Student: The lone tryptophan of the target, the pilotin OutS from Dickeya dadantii, sits in a loop at an otherwise mostly helical site. What does a 63-residue minibinder need in order to fit there?

The target sequence is: CQTPAPVKNTASRSAASVPANEQISQLASLVAASKYLRVQCERSDLPDDGTILKTAVNVAVQKGWDTGRYQSLPQLSENLYQGLLKDGTPKATQCSSFNRTMTPFLDAMRTVR

The starting binder is: MSPEEREFKRRLAEVKARIEELATREAFDEMKRVLEEHKRAFPGSHELKQFYVFYQLQRLAHQ

Structure prediction before any mutation:
């Protein structure tokens, strides 16, 4: 049988899949931006840190990513958040940017249970 | 303000404008290259953390 497996690994290759380290970086950024909006920009419609993290994991599940590799996600998220506090960009400017950038994710953040 | 601070702020404003332009065109690979070049030039800087986060959010929205 001209099986699809031995020669056609390139054809079955998931080249569009995102490497785990990039997945974690994107999700950590989602968490950090959400926390920044809630804490620094006083967006009280956004949930607590635990729910924000859960939402980020749910986004990964919807994309088919393997969430079993995310042990570093909480620490990386906090590191990014602290880095945003040290960025030097005025808070009002950061809040305006994140309010705009987070628009695709805000419904998910408010509806996660 | 020192001359070094003035030059750094000028370069930073240029990077910010470039990143925003690239985001409107969804040129994510170029955004990554711009951010990485700045990180090499200024290791340990926190000044572009917001753009790193902005870049990653754009990637996440389009994955």
């Amino acid at each position: 049988c001209q099986t699809p497996a031995p020669v056609k690994n390139t054809a079955s290759r998931s080249a569009a899949s995102v490497p785990a380290n990039e997945q974690i970086s994107q999700l950590a950024s989602l968490v950090a931006a959400s926390k920044y909006l809630r804490v620094q920009c006083e967006r009280s419609d956004l949930p607590d840190d635990g729910t924000i993290l859960k939402t980020a994991v749910n986004v990964a599940v919807q994309k088919g990513w393997d969430t079993g590799r995310y042990q570093s996600l909480p620490q990386l998220s906090e590191n990014l958040y602290q880095g945003l506090l040290k960025d030097g960009t005025p808070k009002a400017t950061q809040c305006s940017s994140f309010n705009r950038t987070m628009t695709p994710f805000l419904d998910a953040m408010r509806t996660v249970r | 303000m020192s001359p070094e601070e003035r030059e750094f702020k000028r370069r930073l404003a240029e990077v910010k404008a470039r990143i925003e332009e690239l985001a409107t065109r969804e040129a994510f690979d170029e955004m990554k290259r711009v951010l990485e070049e700045h990180k090499r030039a200024f290791p340990g800087s926190h000044e572009l953390k917001q753009f790193y986060v902005f870049y990653q959010l754009q990637r996440l929205a389009h994955q």

Tutor: We can compare variants, each built on the best design so far, which we call the template. All the structures and binding outcomes are computational estimates, and none has been measured. The starting binder meets the target mainly through its third helix.

Student: What does L57M do in that helix?

Tutor: Predicted affinity is about the same, so leucine stays. It lies against the target's L30, T101, M102 and F105, a largely hydrophobic patch. The longer, more flexible methionine also reaches S29 and A33, without any evident benefit.

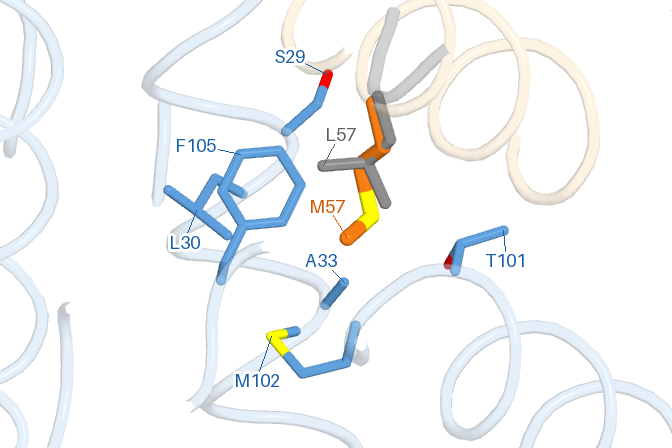
L57M is shown with the old side chain in gray, the new one in orange, and target residues S29, L30, A33, T101, M102 and F105 in blue. The close-ups each come from a single predicted structure, whose polar contacts are dashed; the description keeps to bonds found in a majority of the models.

Student: And K49S, near the start of the helix?

Tutor: This variant is predicted to bind better and becomes the template. Like lysine, serine touches the target's G83 and L84 and has a backbone hydrogen bond to D87, but it adds a hydrogen bond to the backbone of G83. Nearby, binder E47 is no longer close to the similarly charged D87, although binder Q50 loses its hydrogen bond to target T89. A neutral polar side chain may settle here more easily than lysine.

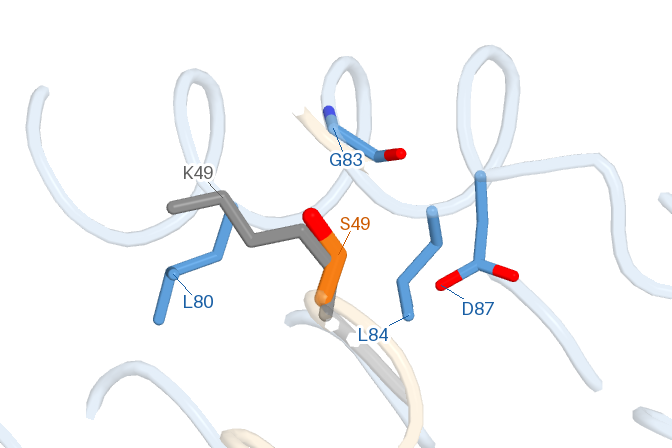
K49S is shown beside target residues L80, G83, L84 and D87.

Student: What about shortening its neighbor with Q50N?

Tutor: The prediction is level, and glutamine is kept. Both amides contact the target's Q94 and hold the backbone hydrogen bond to D87. Asparagine exchanges a hydrogen bond to target S97 for one to Q94, which looks like an even trade.

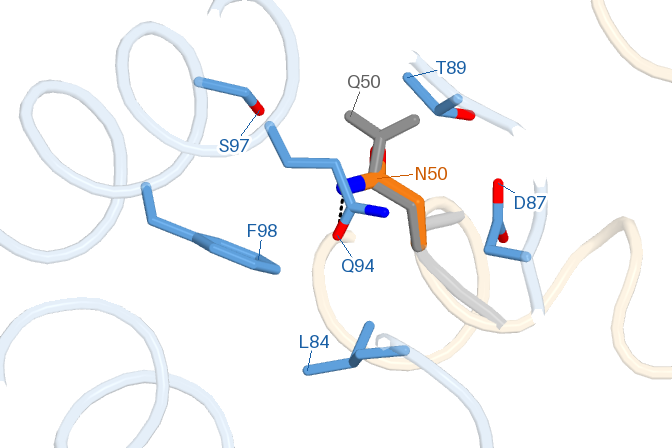
Q50N appears with target residues D87, T89, Q94, S97 and F98.

Student: How does L57I fare?

Tutor: It comes out slightly ahead in the prediction and is carried forward. In this template, leucine touches the target's L30, T101 and M102, and isoleucine adds S29 and F105. Methionine reaches those too without a gain, so the small advantage may lie in isoleucine's more rigid, branched shape.

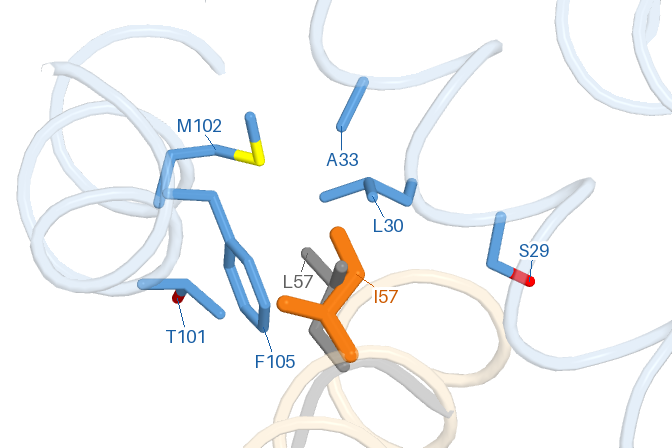
L57I is drawn among target residues S29, L30, T101, M102 and F105.

Student: What happens with H46Y and V53A together?

Tutor: Predicted affinity decreases, and neither mutation is kept. In the loop before the third helix, tyrosine touches the target's G83 and K86 just as histidine does. Within the helix, valine fits against target S29, L84 and F98, whereas alanine reaches only F98. That lost packing is the likelier cause, though the pair doesn't separate the two effects.

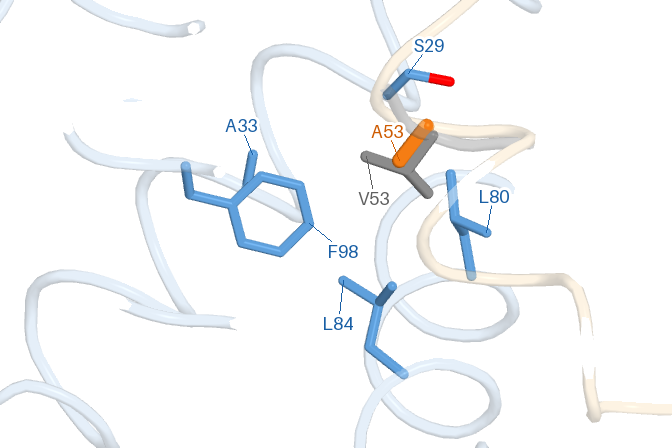
V53A is shown with target residues S29, A33, L80, L84 and F98.

Student: And F8L with F54N?

Tutor: The pair is superior by the score, so both enter the template. Position 8, in the first helix, has no consistent contact with the target before or after. At position 54, phenylalanine simply rests on target T101, while asparagine hydrogen bonds to S97 and T101 and also touches F98. An amide suits those hydroxyl groups, which plausibly explains the gain, but a contribution from F8L can't be excluded.

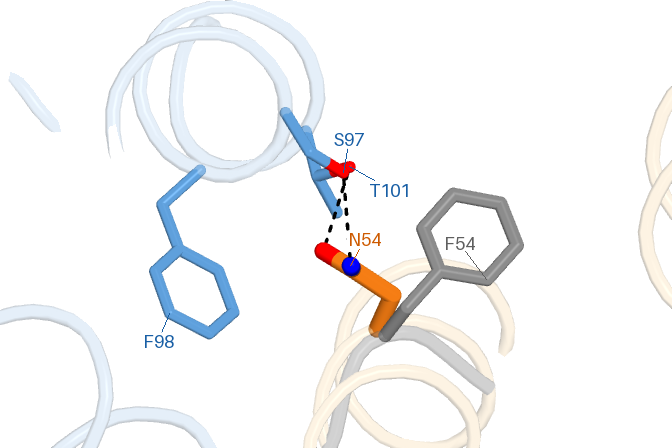
F54N appears beside target residues S97, F98 and T101.

Student: What do V53H and R59Y do in combination?

Tutor: That variant is predicted to bind far worse and is set aside. In the template, V53 nestles among the target's S29, L84 and F98, while R59 only grazes Q26. The variant can't be placed reliably on the target, so there are no new contacts to read. A bulky, polar histidine might fit poorly in valine's mostly hydrophobic spot, but the tyrosine could share the blame.

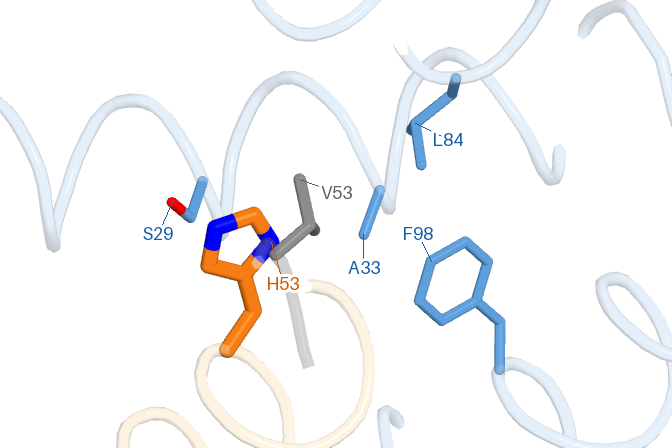
V53H is drawn with target residues S29, A33, L84 and F98.

Student: What about E47N, in the loop before the third helix?

Tutor: Predicted affinity hardly moves, and E47 remains. Either residue makes only glancing contact with the target's D87, so there is probably little repulsion left to relieve. A salt bridge appears between binder R59 and target E22, with no net benefit.

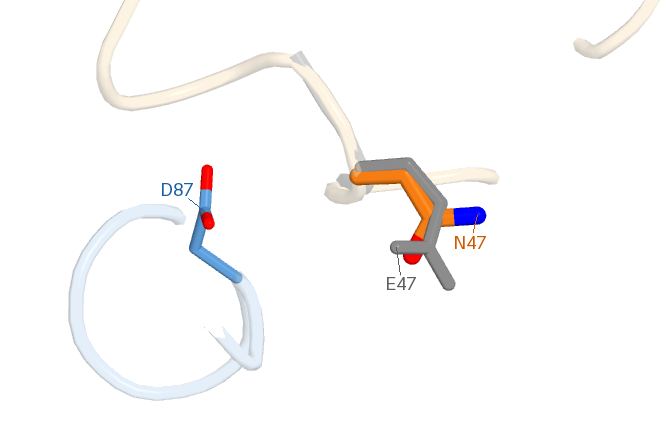
E47N is shown near target residue D87.

Student: And R59L on its own?

Tutor: It ties with the template by the score, so arginine stays. Late in the third helix, leucine makes fuller contact with the target's Q26 than arginine does. Elsewhere a few contacts slip, including that of binder N54 with target T101, and the changes may offset each other.

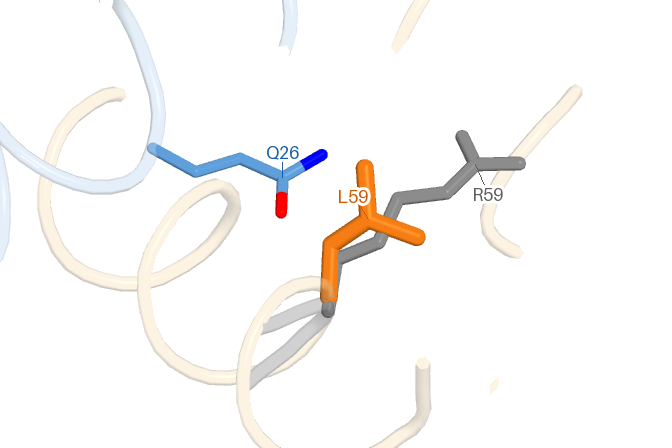
R59L appears next to target residue Q26.

Student: Returning to position 49, how does S49Q compare?

Tutor: It is predicted to bind about equally well, and serine is retained. Glutamine keeps the contacts with the target's G83, L84 and D87 and adds a hydrogen bond to the backbone of L80. Small size alone therefore seems not to explain serine's advantage over lysine. Serine and glutamine are both uncharged and able to hydrogen bond to the target's backbone.

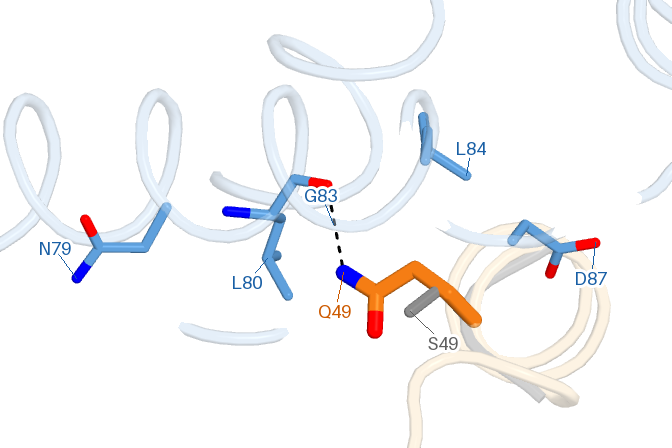
S49Q is drawn beside target residues N79, L80, G83, L84 and D87.

Student: What does Q63E do at the binder's C-terminus?

Tutor: The prediction is essentially unchanged, as is the template. Glutamine touches the target's K63 and its tryptophan, W65, with a backbone hydrogen bond to K63. Glutamate lies against target V18 instead and forms no salt bridge with the lysine. These terminal contacts appear easy to exchange.

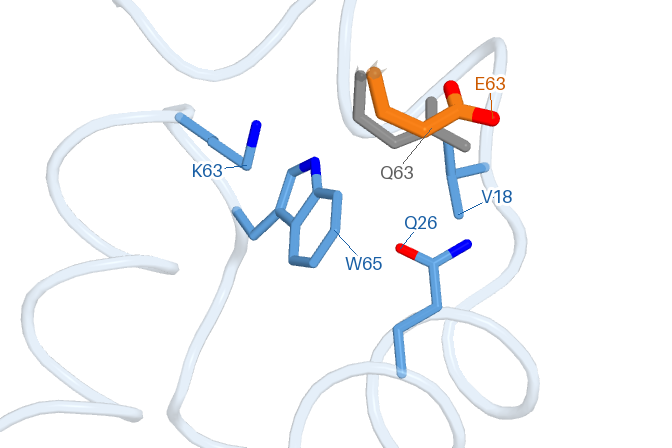
Binder mutation Q63E is shown with target residues V18, Q26, K63 and W65.

Student: How about V53I?

Tutor: It comes out even in the prediction, so valine stays. Isoleucine preserves the contacts with the target's S29, L84 and F98 and extends to L80. There seems to be room for a slightly larger branched hydrophobic residue, but no reward for it.

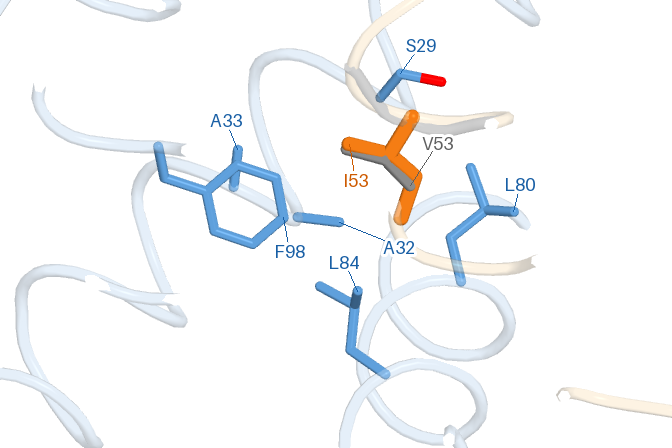
V53I appears among target residues S29, A33, L80, L84 and F98.

Student: And K16A together with Q50M?

Tutor: This variant falls slightly behind in the prediction and isn't kept. Position 16, in the first helix, makes no lasting contact with the target as either residue. Methionine at 50 retains the backbone hydrogen bond to target D87 and the contacts with Q94 and F98, and adds T89. The contacts don't explain the small loss, and either mutation could be responsible.

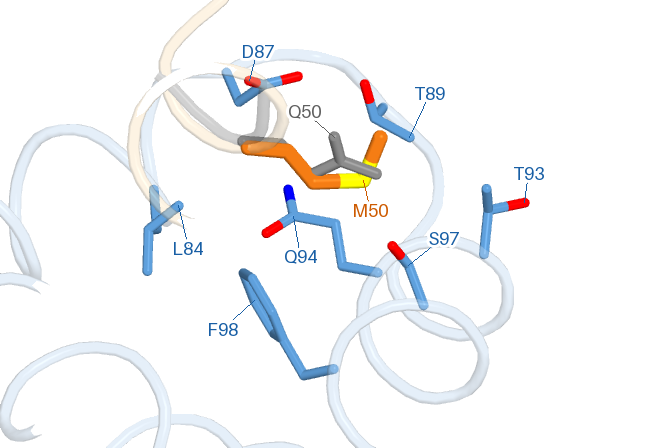
Q50M is drawn with target residues D87, T89, Q94, S97 and F98.

Student: What happens with L60H, near the end of the third helix?

Tutor: Predicted affinity stays about the same, and the template keeps leucine. Leucine is surrounded by the target's Q26, L27, L30, V59, K63, W65 and F105, with a backbone hydrogen bond to K63. Histidine retains packing only with L30 and K63, but it hydrogen bonds to Q26, as binder Q63 now does too. New polar contacts may make up for the lost hydrophobic ones, so even a residue with many neighbors can be replaceable.

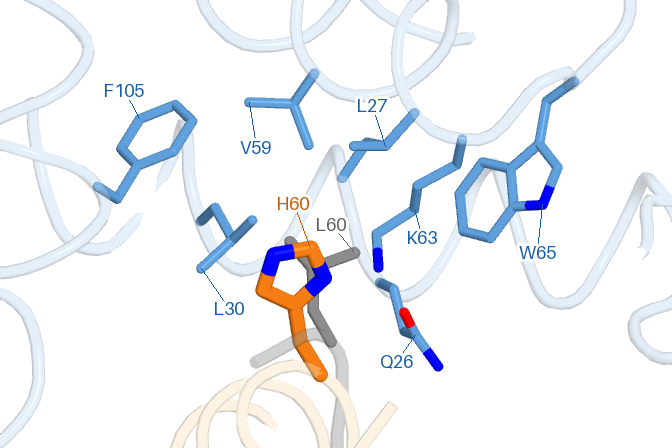
L60H is shown among target residues Q26, L27, L30, V59, K63, W65 and F105.

Student: And Q56Y, one turn earlier?

Tutor: It is inferior by the score, so glutamine remains. Glutamine lies along the target's polar S25, Q26 and S29, and tyrosine loses the contact with S29. Binder E36 also comes close to target E22, bringing negative charges together. The rigid ring may suit this polar surface less well than a flexible amide does.

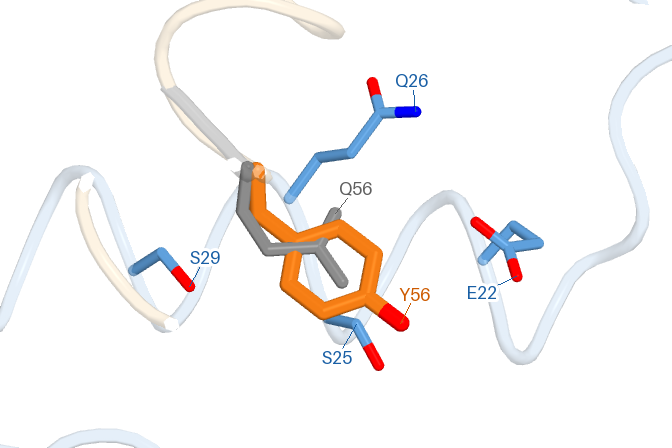
Q56Y appears beside target residues E22, S25, Q26 and S29.

Student: What if Q58M accompanies R59L?

Tutor: The prediction shows no real difference, and neither is adopted. Position 58 only brushes the target's T101, whether as glutamine or methionine. Leucine at 59 again rests on target Q26, while binder Q63 loses its packing against target K63 and W65. Both helix positions look peripheral to the interface.

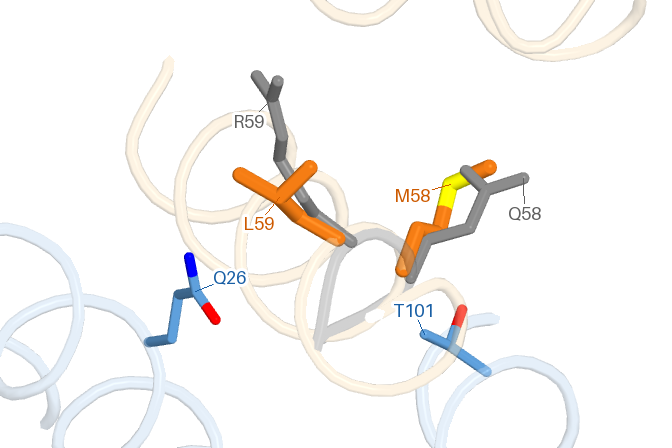
Q58M and R59L are drawn with target residues Q26 and T101.

Student: How does Q50Y compare?

Tutor: It is predicted to bind about as well as the template, which keeps glutamine. Tyrosine maintains the backbone hydrogen bond to the target's D87 and the contacts with Q94 and F98, while also touching T89 and hydrogen bonding to S97. Binder N54 loses its packing against target T101. Position 50 apparently accepts a large side chain without profiting from it.

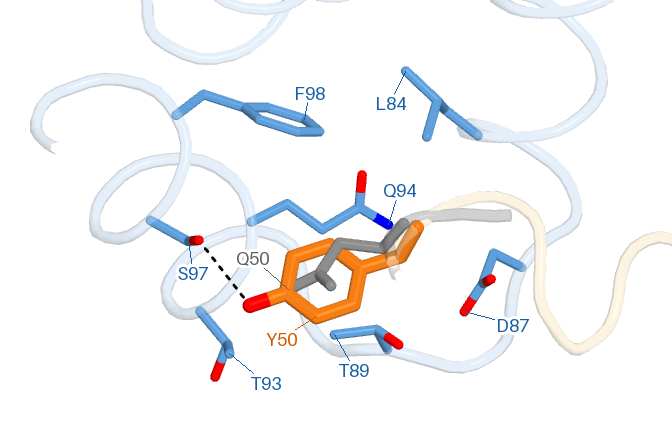
Q50Y is shown beside target residues D87, T89, Q94, S97 and F98.

Student: And Q50P?

Tutor: Predicted affinity decreases sharply, and the mutation is dropped. Proline touches the target's L84, D87 and Q94, but the backbone hydrogen bond to D87 disappears. Binder H46 also loses contact with target G83, and binder S49 with G83 and L84. Glutamine, asparagine, methionine and tyrosine all keep that bond, whereas proline has no backbone NH to donate. Losing it, perhaps along with some distortion at the start of the helix, probably accounts for the drop.

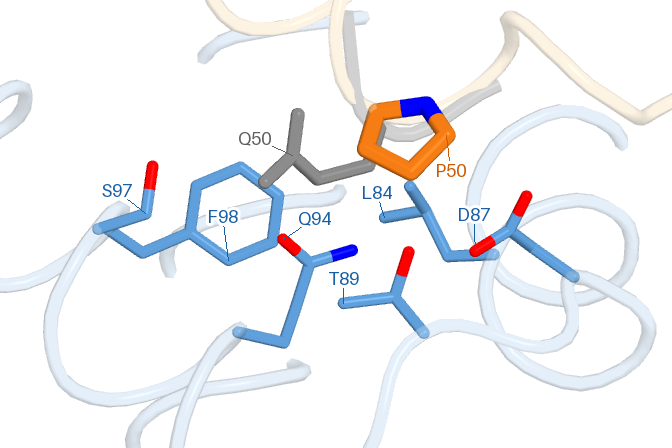
Q50P appears with target residues L84, D87, T89, Q94 and F98.

Student: Which design is best overall?

Tutor: The one carrying F8L, K49S, F54N and L57I. It is predicted to bind far better than the starting binder, and its interface is modelled with confidence. The third helix supplies most of the contacts, and K32 in the second helix adds a salt bridge to target E22.

Its sequence is: MSPEERELKRRLAEVKARIEELATREAFDEMKRVLEEHKRAFPGSHELSQFYVNYQIQRLAHQ

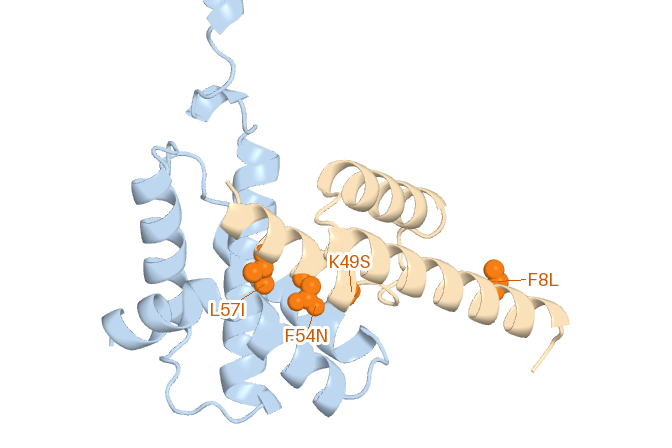
The whole final complex is shown with the target in pale blue, the binder in pale orange, and the side chains that differ from the start as orange spheres.

Student: So what does this target want from a binder?

Tutor: The predictions favor a helix anchored to the target's D87 by backbone hydrogen bonds from binder positions 49 and 50. Position 49 does better with serine or glutamine than with lysine, while 50 accepts quite varied side chains as long as its backbone bond survives.

Along the helix, they favor branched hydrophobic residues: valine or isoleucine at 53 against target L84 and F98, and isoleucine, narrowly, at 57 against target L30, M102 and F105. Leucine at 60 covers the patch by target W65, although histidine does about as well. Amides suit the polar flanks, with glutamine at 56 beside target S25, Q26 and S29, and asparagine at 54 beside target S97 and T101, though its gain is seen only together with F8L. The substitutions at binder positions 47, 58 and 63, and leucine at 59, make little difference.

The predictions argue against proline at 50 and tyrosine at 56. On the less certain evidence of paired mutations, they also argue against shrinking position 53 to alanine or giving it a bulky, polar histidine.